Fitting a nanobody to a basic face of RelE

The binding site considered here on RelE, the toxin of a bacterial addiction module, poses a problem of mixed chemistry. Lysines and arginines crowd its helices, with hydrophobic side chains from helix and strand lying among them. A binder has to cover the nonpolar surface while leaving each nearby charge with either a partner or access to water.

The target sequence is: MRKQQLQIRFYQNDLGKEPVRDWLKTLQKDTRKAIGKDMMALQYGWPAGMPVVRALSGHKKLWETRTELRCGISRVLFTIHKNFIVLSHGIIKKSQKTPKRDIDLAEKRKKSFLKDK

The starting nanobody sequence is: QVQLQESGGGLVQAGGSLRLSCAVSGSTFSTYDYGWYRQAPGKQREFVASINSGGSTNYRDSVKGRFTISRDNAKNTVYLQMNSLKPEDTAVYYCNADNIGLYFQGLEADYWGQGTQVTVSS

The two are predicted to dock like this:
Amino acid sequence: MRKQQLQIRFYQNDLGKEPVRDWLKTLQKDTRKAIGKDMMALQYGWPAGMPVVRALSGHKKLWETRTELRCGISRVLFTIHKNFIVLSHGIIKKSQKTPKRDIDLAEKRKKSFLKDK
Amino acid sequence: QVQLQESGGGLVQAGGSLRLSCAVSGSTFSTYDYGWYRQAPGKQREFVASINSGGSTNYRDSVKGRFTISRDNAKNTVYLQMNSLKPEDTAVYYCNADNIGLYFQGLEADYWGQGTQVTVSS
């Protein structure tokens, strides 16, 4: 029996919004379930690597997980803090590359969450 | 289990207003996120608005500023106030209760009402 190592948390901004939680609610049910299944696996199988999870070069403690879908490829960008997987940003794009602006947004949210002032 | 019953739909002229209600029974109201979705004939069900257990809201871009979702914990009721209605808002509107964190545990996490028809005439 596998033991859950990590627990998923949603990044929350200063206004109480949780962008990834809101984004998931906008998706079709099968898309949401496919993404959820891949994220569930990370809670039990960390550390994980390619092809499911990619560390983002030049971004400390920032990873993306990819889910292949009929309508494109989802990417959920996250960091690990203590025993939590903190979900920073989610997108679906047809291209194989995650756009720089989405990586930068996830990085900004990661820094905001980890504030070590 | 959680049961959801929508009401308040009907026929209204463009520019008009409607208030949809979603009565929630069978479980602890305050622990769920709630949402409104809509489906026009021949189209996929689409997201309209959501309100999480902490009260934070989200809206489809095409309804921002016109629609307001709210929840009344005392009445176990979720509302959708729809103002400045347009013909493209015509659809069956469904109420949804959701605990999205349970998807990460492989559990069924959502409940749906039967829907209420909203028809906006030009």

Residues are numbered sequentially along each chain, without an antibody numbering scheme. All structures and binding changes are computational predictions, and none is measured. Each mutant is built from, and compared with, the best design so far, called the template.

In the starting model, the binder's framework and CDR2 meet the target between Lys17 and Gln28. CDR1 supplies an aspartate, while CDR3 reaches across the helices to the strand bearing the target's Ile8 and Phe10.

The first mutant combines D33H, N52H and F104S. The binder's Asp33 forms salt bridges with the target's Arg21 and Lys25, Asn52 grazes Gly16, Glu18 and Lys25, and Phe104 lies against Ile8, Phe10, Gly36 and Met39, its backbone hydrogen-bonded to Gln43. The model predicts greatly impaired binding and finds no reliable pose. Losing both a negative charge and an aromatic ring is a plausible cause, though the swaps cannot be separated.

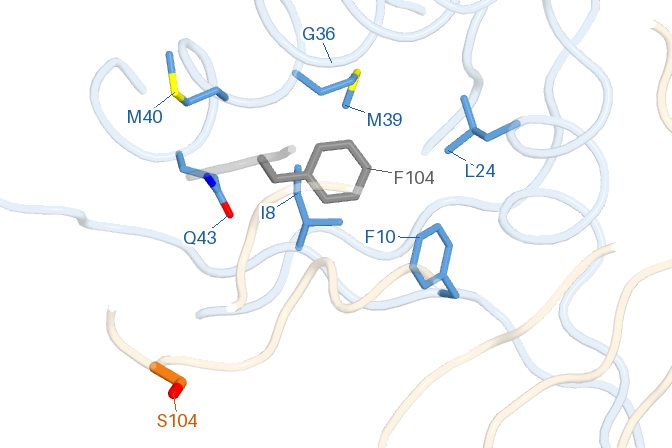
F104S overlaid on the template pose near the target's Ile8, Phe10 and Met39, with the old side chain gray, the new one orange and target residues blue. Only one of the repeated predictions is pictured each time, with dashes for its possible hydrogen bonds; the discussion ignores those that don't recur across predictions.

With D33S, N52Y and F104L, which replace the same residues, predicted binding comes out much weaker than for the template. The nanobody docks differently: its Ser33 has no lasting partner, Tyr52 meets the target's Arg9, and Leu104 rests on Leu24 and Gly36. Keeping position 104 hydrophobic appears insufficient to hold the original arrangement in this combination.

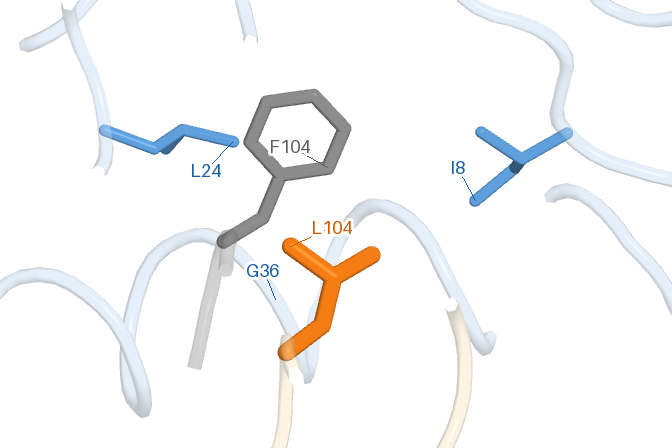
F104L with the target's Ile8, Leu24 and Gly36, the old binder superposed on the new pose.

Y103P replaces a CDR3 tyrosine that leans on the target's Arg32 and Lys33. The computed affinity falls far behind the template's, and the placement becomes uncertain. Proline removes the broad ring and constrains the backbone, either of which could unsettle the loop.

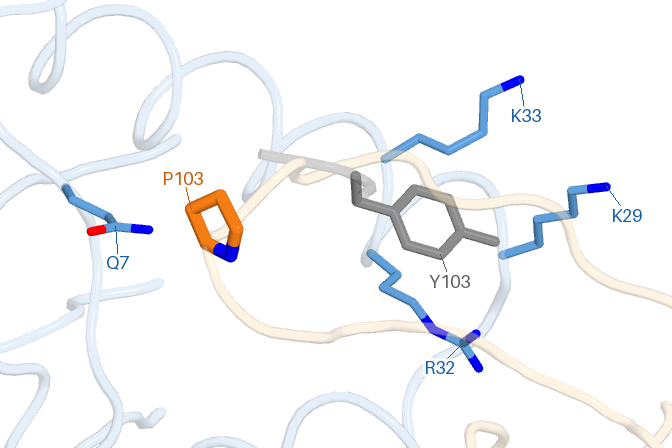
Y103P overlaid on the template pose beside the target's Arg32 and Lys33.

The F104W mutant enlarges the ring that sits on the target's Ile8, Phe10, Gly36 and Met39. It shows much poorer predicted binding, with no dependable complex. Tryptophan preserves aromatic character, so the difficulty may lie in fitting its bulk into the loop as it stands.

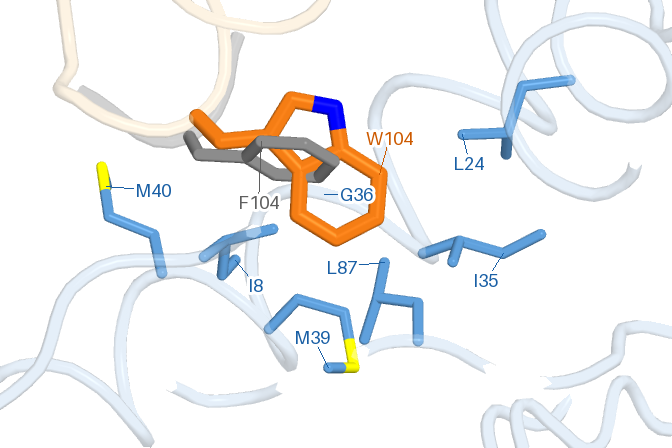
F104W among the target's Ile8, Leu24, Met39 and Leu87.

S56N, Y103R and F104N alter a CDR2 serine at the fringe of the target's Gly16 and Lys17, together with the rings covering Arg32 and the Ile8 patch. The model reports severely impaired binding and cannot settle on a pose. Arginine would bring positive charge to a positive surface, and Asn104 would put a polar amide on a nonpolar one, so both are suspects.

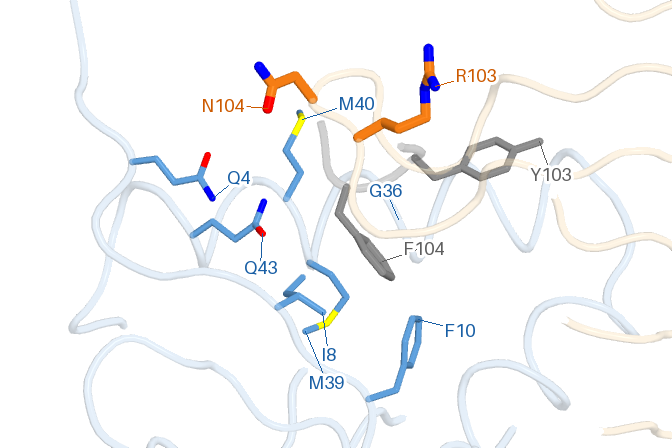
F104N and Y103R overlaid on the template pose near the target's Ile8, Phe10 and Met39.

F104I exchanges the ring on the target's Ile8 and Phe10 for a branched aliphatic group. Predicted binding comes out far weaker, and no convincing pose emerges. Since isoleucine is also hydrophobic, the result suggests that shape matters here, perhaps the reach and flat face of the ring.

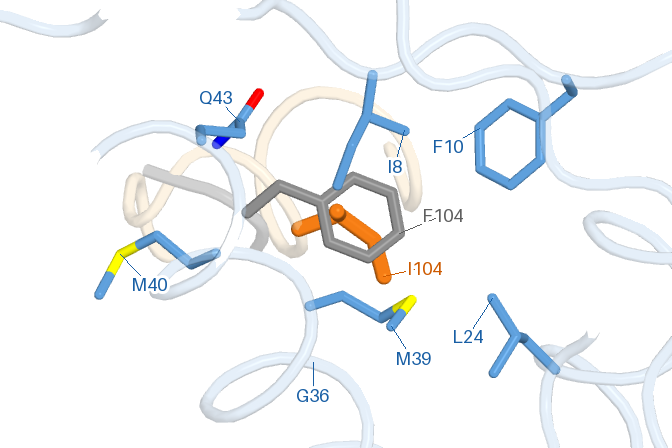
F104I with the target's Ile8, Phe10, Gly36 and Met39.

S50A removes a CDR2 hydroxyl from a residue that only brushes the target's Asp22 and Lys25. The modelled affinity is about even with the template's. The binder's Ala50 and Ile100 now touch Lys25, Asn96 hydrogen-bonds to it, and Phe104 reaches Leu87, but Asp33 loses Lys25 and Ile100 loses Phe10. These gains and losses seem to cancel, and the swap is not kept.

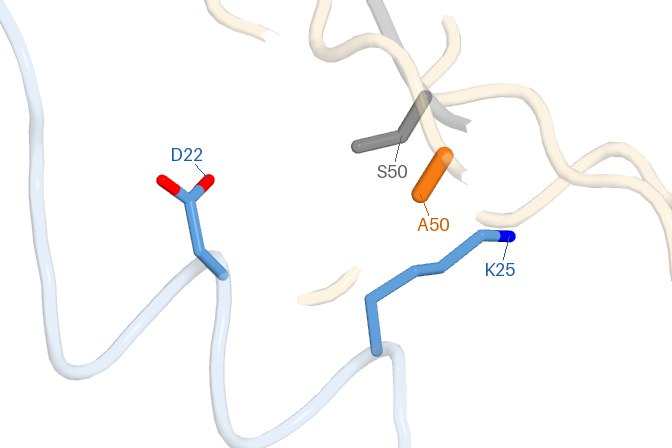
S50A beside the target's Asp22 and Lys25.

D110E lengthens the CDR3 acid that forms a salt bridge with the target's Lys29. The mutant shows far poorer predicted binding and lacks a trustworthy pose. Charge is conserved, so the position of the carboxylate or the conformation of the loop may be responsible, although the contacts do not establish this.

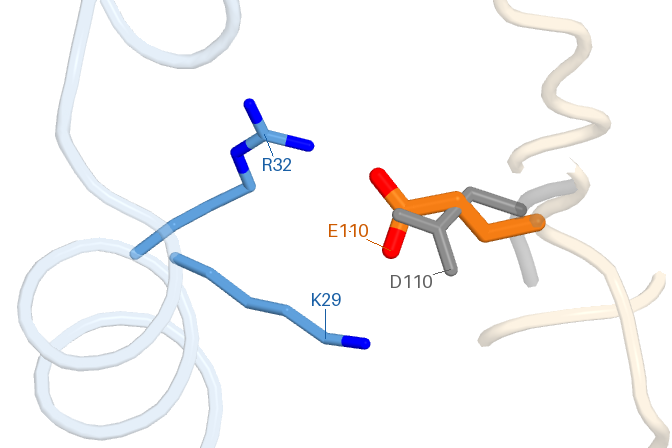
D110E overlaid on the template pose near the target's Lys29 and Arg32.

N58E, Y103R and F104I change an asparagine resting on the target's Asp22, the tyrosine on Arg32 and Lys33, and the phenylalanine on the hydrophobic patch. Binding is predicted to be greatly impaired, with no clear docking. F104I is already damaging alone, and the other swaps would each set like charges side by side.

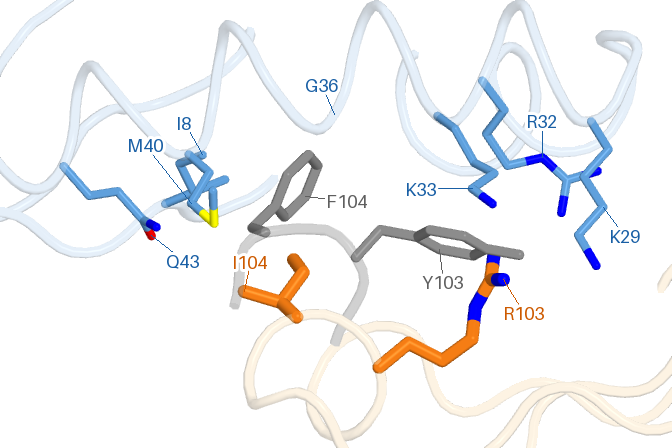
F104I and Y103R overlaid on the template pose near the target's Ile8, Arg32 and Lys33.

S56D introduces an acid where the binder's serine just skims the target's Gly16 and Lys17. Computed binding comes out much weaker, and the model offers no secure pose. So light a contact does not explain the loss, but the result cautions against assuming that any acid near a lysine will help.

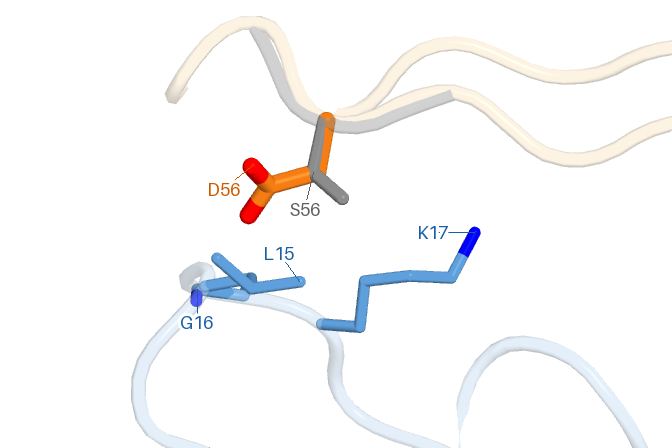
S56D overlaid on the template pose beside the target's Leu15, Gly16 and Lys17.

D98L, I100W and F104W all fall in CDR3. The binder's Asp98 pairs with the target's Arg32, Ile100 touches Phe10, Arg21, Leu24 and Arg32, and Phe104 covers the Ile8 patch. The predicted affinity comes out ahead, and this mutant becomes the template.

Leu98 now lies against Arg32, Trp100 spans Phe10, Arg21, Leu24 and Lys25, and Trp104 adds Leu24 and Leu87 to the phenylalanine's contacts. Elsewhere on the binder, Ser53 hydrogen-bonds to Arg21, Ser50 meets Lys25, and Tyr103 leaves Arg32 and Lys33. The gain probably reflects wider nonpolar burial, including the hydrocarbon stems of lysine and arginine. No single swap can take the credit, and because F104W alone is harmful in the model, its effect seems to depend on its neighbors.

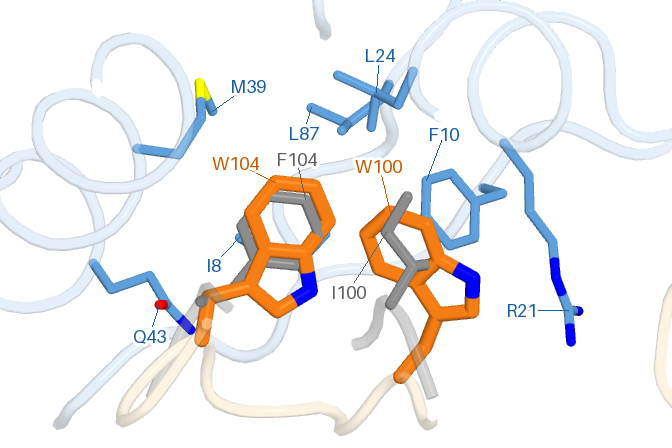
F104W and I100W with the target's Ile8, Phe10, Arg21, Leu24 and Leu87.

D33L, L102I and Y103N act on this new template. The binder's Asp33 still pairs with the target's Arg21 and Lys25, Leu102 touches Gln7 and makes backbone hydrogen bonds to Ile8 and Gln43, and Tyr103 lies along Gln5, Leu6 and Gln7. The mutant shows much poorer predicted binding and no reliable pose. The lost salt bridges and a disturbed fit along the strand could both contribute.

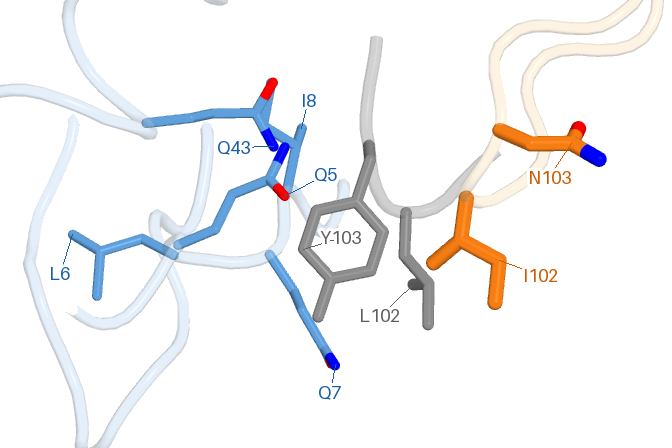
L102I and Y103N overlaid on the template pose near the target's Gln5, Leu6, Gln7 and Ile8.

T57I changes a CDR2 residue whose backbone hydrogen-bonds to the target's Lys17. The model leaves binding essentially unaltered, and the template stands. That bond persists, although one between the binder's Gln105 and the target's Tyr44 disappears. A main-chain contact is presumably indifferent to this exchange of similarly branched side chains.

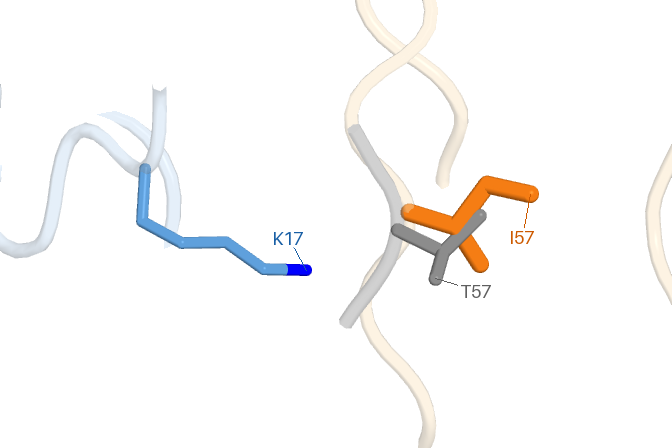
T57I beside the target's Lys17.

S50T, S56T and T57I modify the serine against the target's Lys25, the serine near Gly16, and the threonine bonded to Lys17. Predicted binding comes out far weaker, with the docking unresolved. Since T57I alone is tolerated, suspicion falls on the added methyl groups at positions 50 and 56, or on the combination.

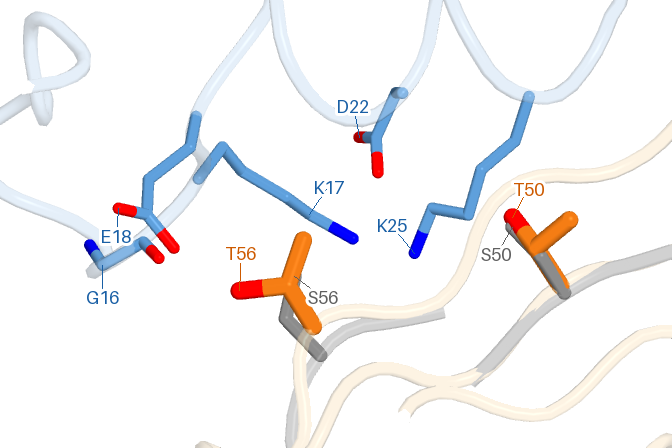
S50T and S56T overlaid on the template pose near the target's Gly16, Lys17, Asp22 and Lys25.

W104Y replaces the indole that contacts the target's Ile8, Phe10, Leu24, Gly36, Met39 and Leu87. The computed affinity comes out ahead, making this mutant the template. Tyr104 retains only Ile8, Phe10 and the backbone bond to Gln43. The binder's Leu102 releases Gln7, Ile8 and Gln43, while Tyr103 gains a hydrogen bond to the backbone of Arg32. A smaller ring may let the loop settle better against the helix, though with so much contact lost the explanation is tentative.

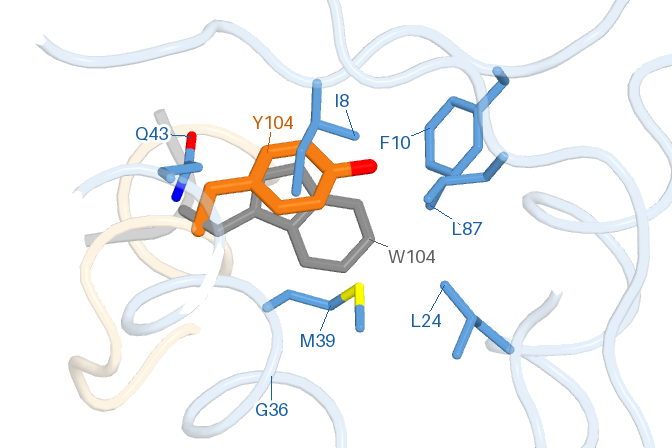
W104Y among the target's Ile8, Phe10, Leu24, Met39 and Gln43.

D33S, S50R and L98R replace the acid paired with the target's Arg21 and Lys25, the serine on Lys25, and the leucine on Lys25 and Arg32. The mutant shows far poorer predicted binding and cannot be placed with confidence. Every swap makes the binder more positive opposite a basic cluster, so repulsion is a likely cause.

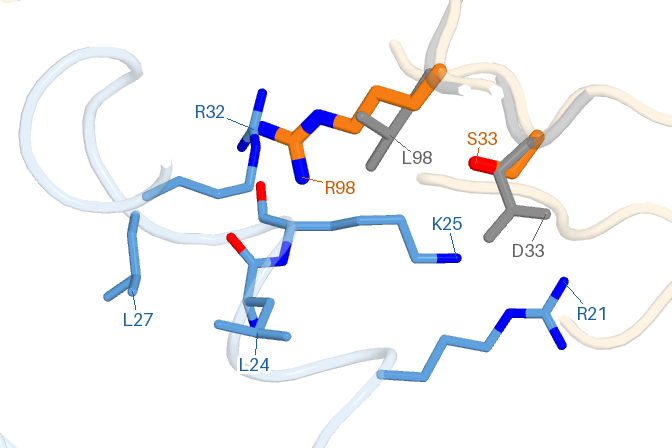
L98R and D33S overlaid on the template pose near the target's Arg21, Lys25 and Arg32.

D33T alone removes the carboxylate bridging the target's Arg21 and Lys25. The model gives greatly impaired binding and no settled pose. This isolates position 33 and suggests that a neutral hydroxyl cannot stand in for the charge, in keeping with the poor predictions for every mutant lacking this aspartate.

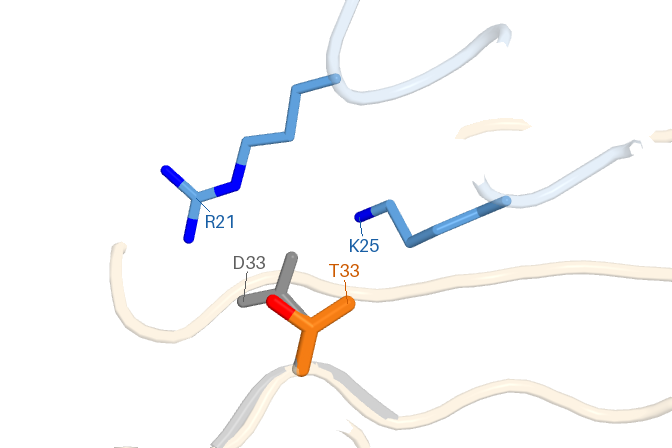
D33T overlaid on the template pose beside the target's Arg21 and Lys25.

With Y104P, which replaces the tyrosine lying on the target's Ile8 and Phe10 and bonded through its backbone to Gln43, predicted binding comes out much weaker. Pro104 touches Tyr44 instead, and the binder's Tyr103 loses its bond to Arg32. Proline has neither an aromatic ring nor a backbone NH, and probably reshapes the loop as well.

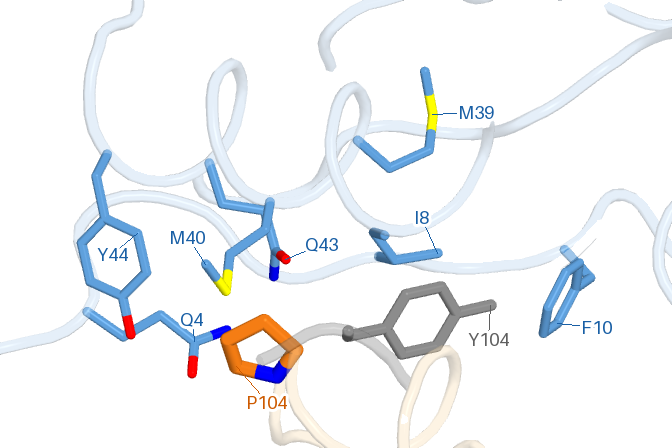
Y104P with the target's Ile8, Phe10, Gln43 and Tyr44.

The best design overall is the W104Y template, which differs from the start by D98L, I100W and F104Y. It is predicted to bind far better than the starting nanobody, with a confidently modelled interface.

Its sequence is: QVQLQESGGGLVQAGGSLRLSCAVSGSTFSTYDYGWYRQAPGKQREFVASINSGGSTNYRDSVKGRFTISRDNAKNTVYLQMNSLKPEDTAVYYCNALNWGLYYQGLEADYWGQGTQVTVSS

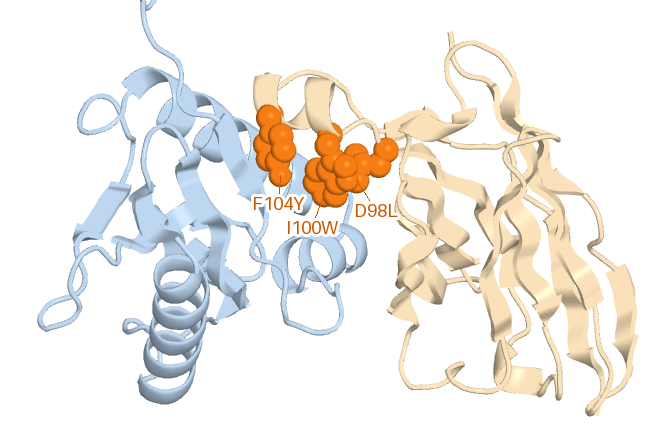
The whole final complex, with the target pale blue, the binder pale orange and side chains that differ from the start as orange spheres.

On this target, the predictions favor a nonpolar, aromatic CDR3 center flanked by well-placed acids. Binder position 104 prefers an aromatic ring over the target's Ile8 and Phe10, with tyrosine ahead of tryptophan in the remodelled loop. Leu98 and Trp100, supported only as part of a combined change, cover Leu24 and the neighboring basic side chains, while Tyr103 hydrogen-bonds to the backbone of Arg32 and Gly36. Around them, the binder's Asp33 pairs with Arg21 and Lys25, Glu108 with Lys29 and Lys33, and Asp110 with Arg32.

The predictions also favor keeping serine or alanine at binder position 50 and serine at 56, whereas 57 accepts threonine or isoleucine. They argue against neutralizing Asp33, lengthening Asp110, placing proline at 103 or 104, using nonaromatic residues at 104, and adding arginines opposite the target's basic helices.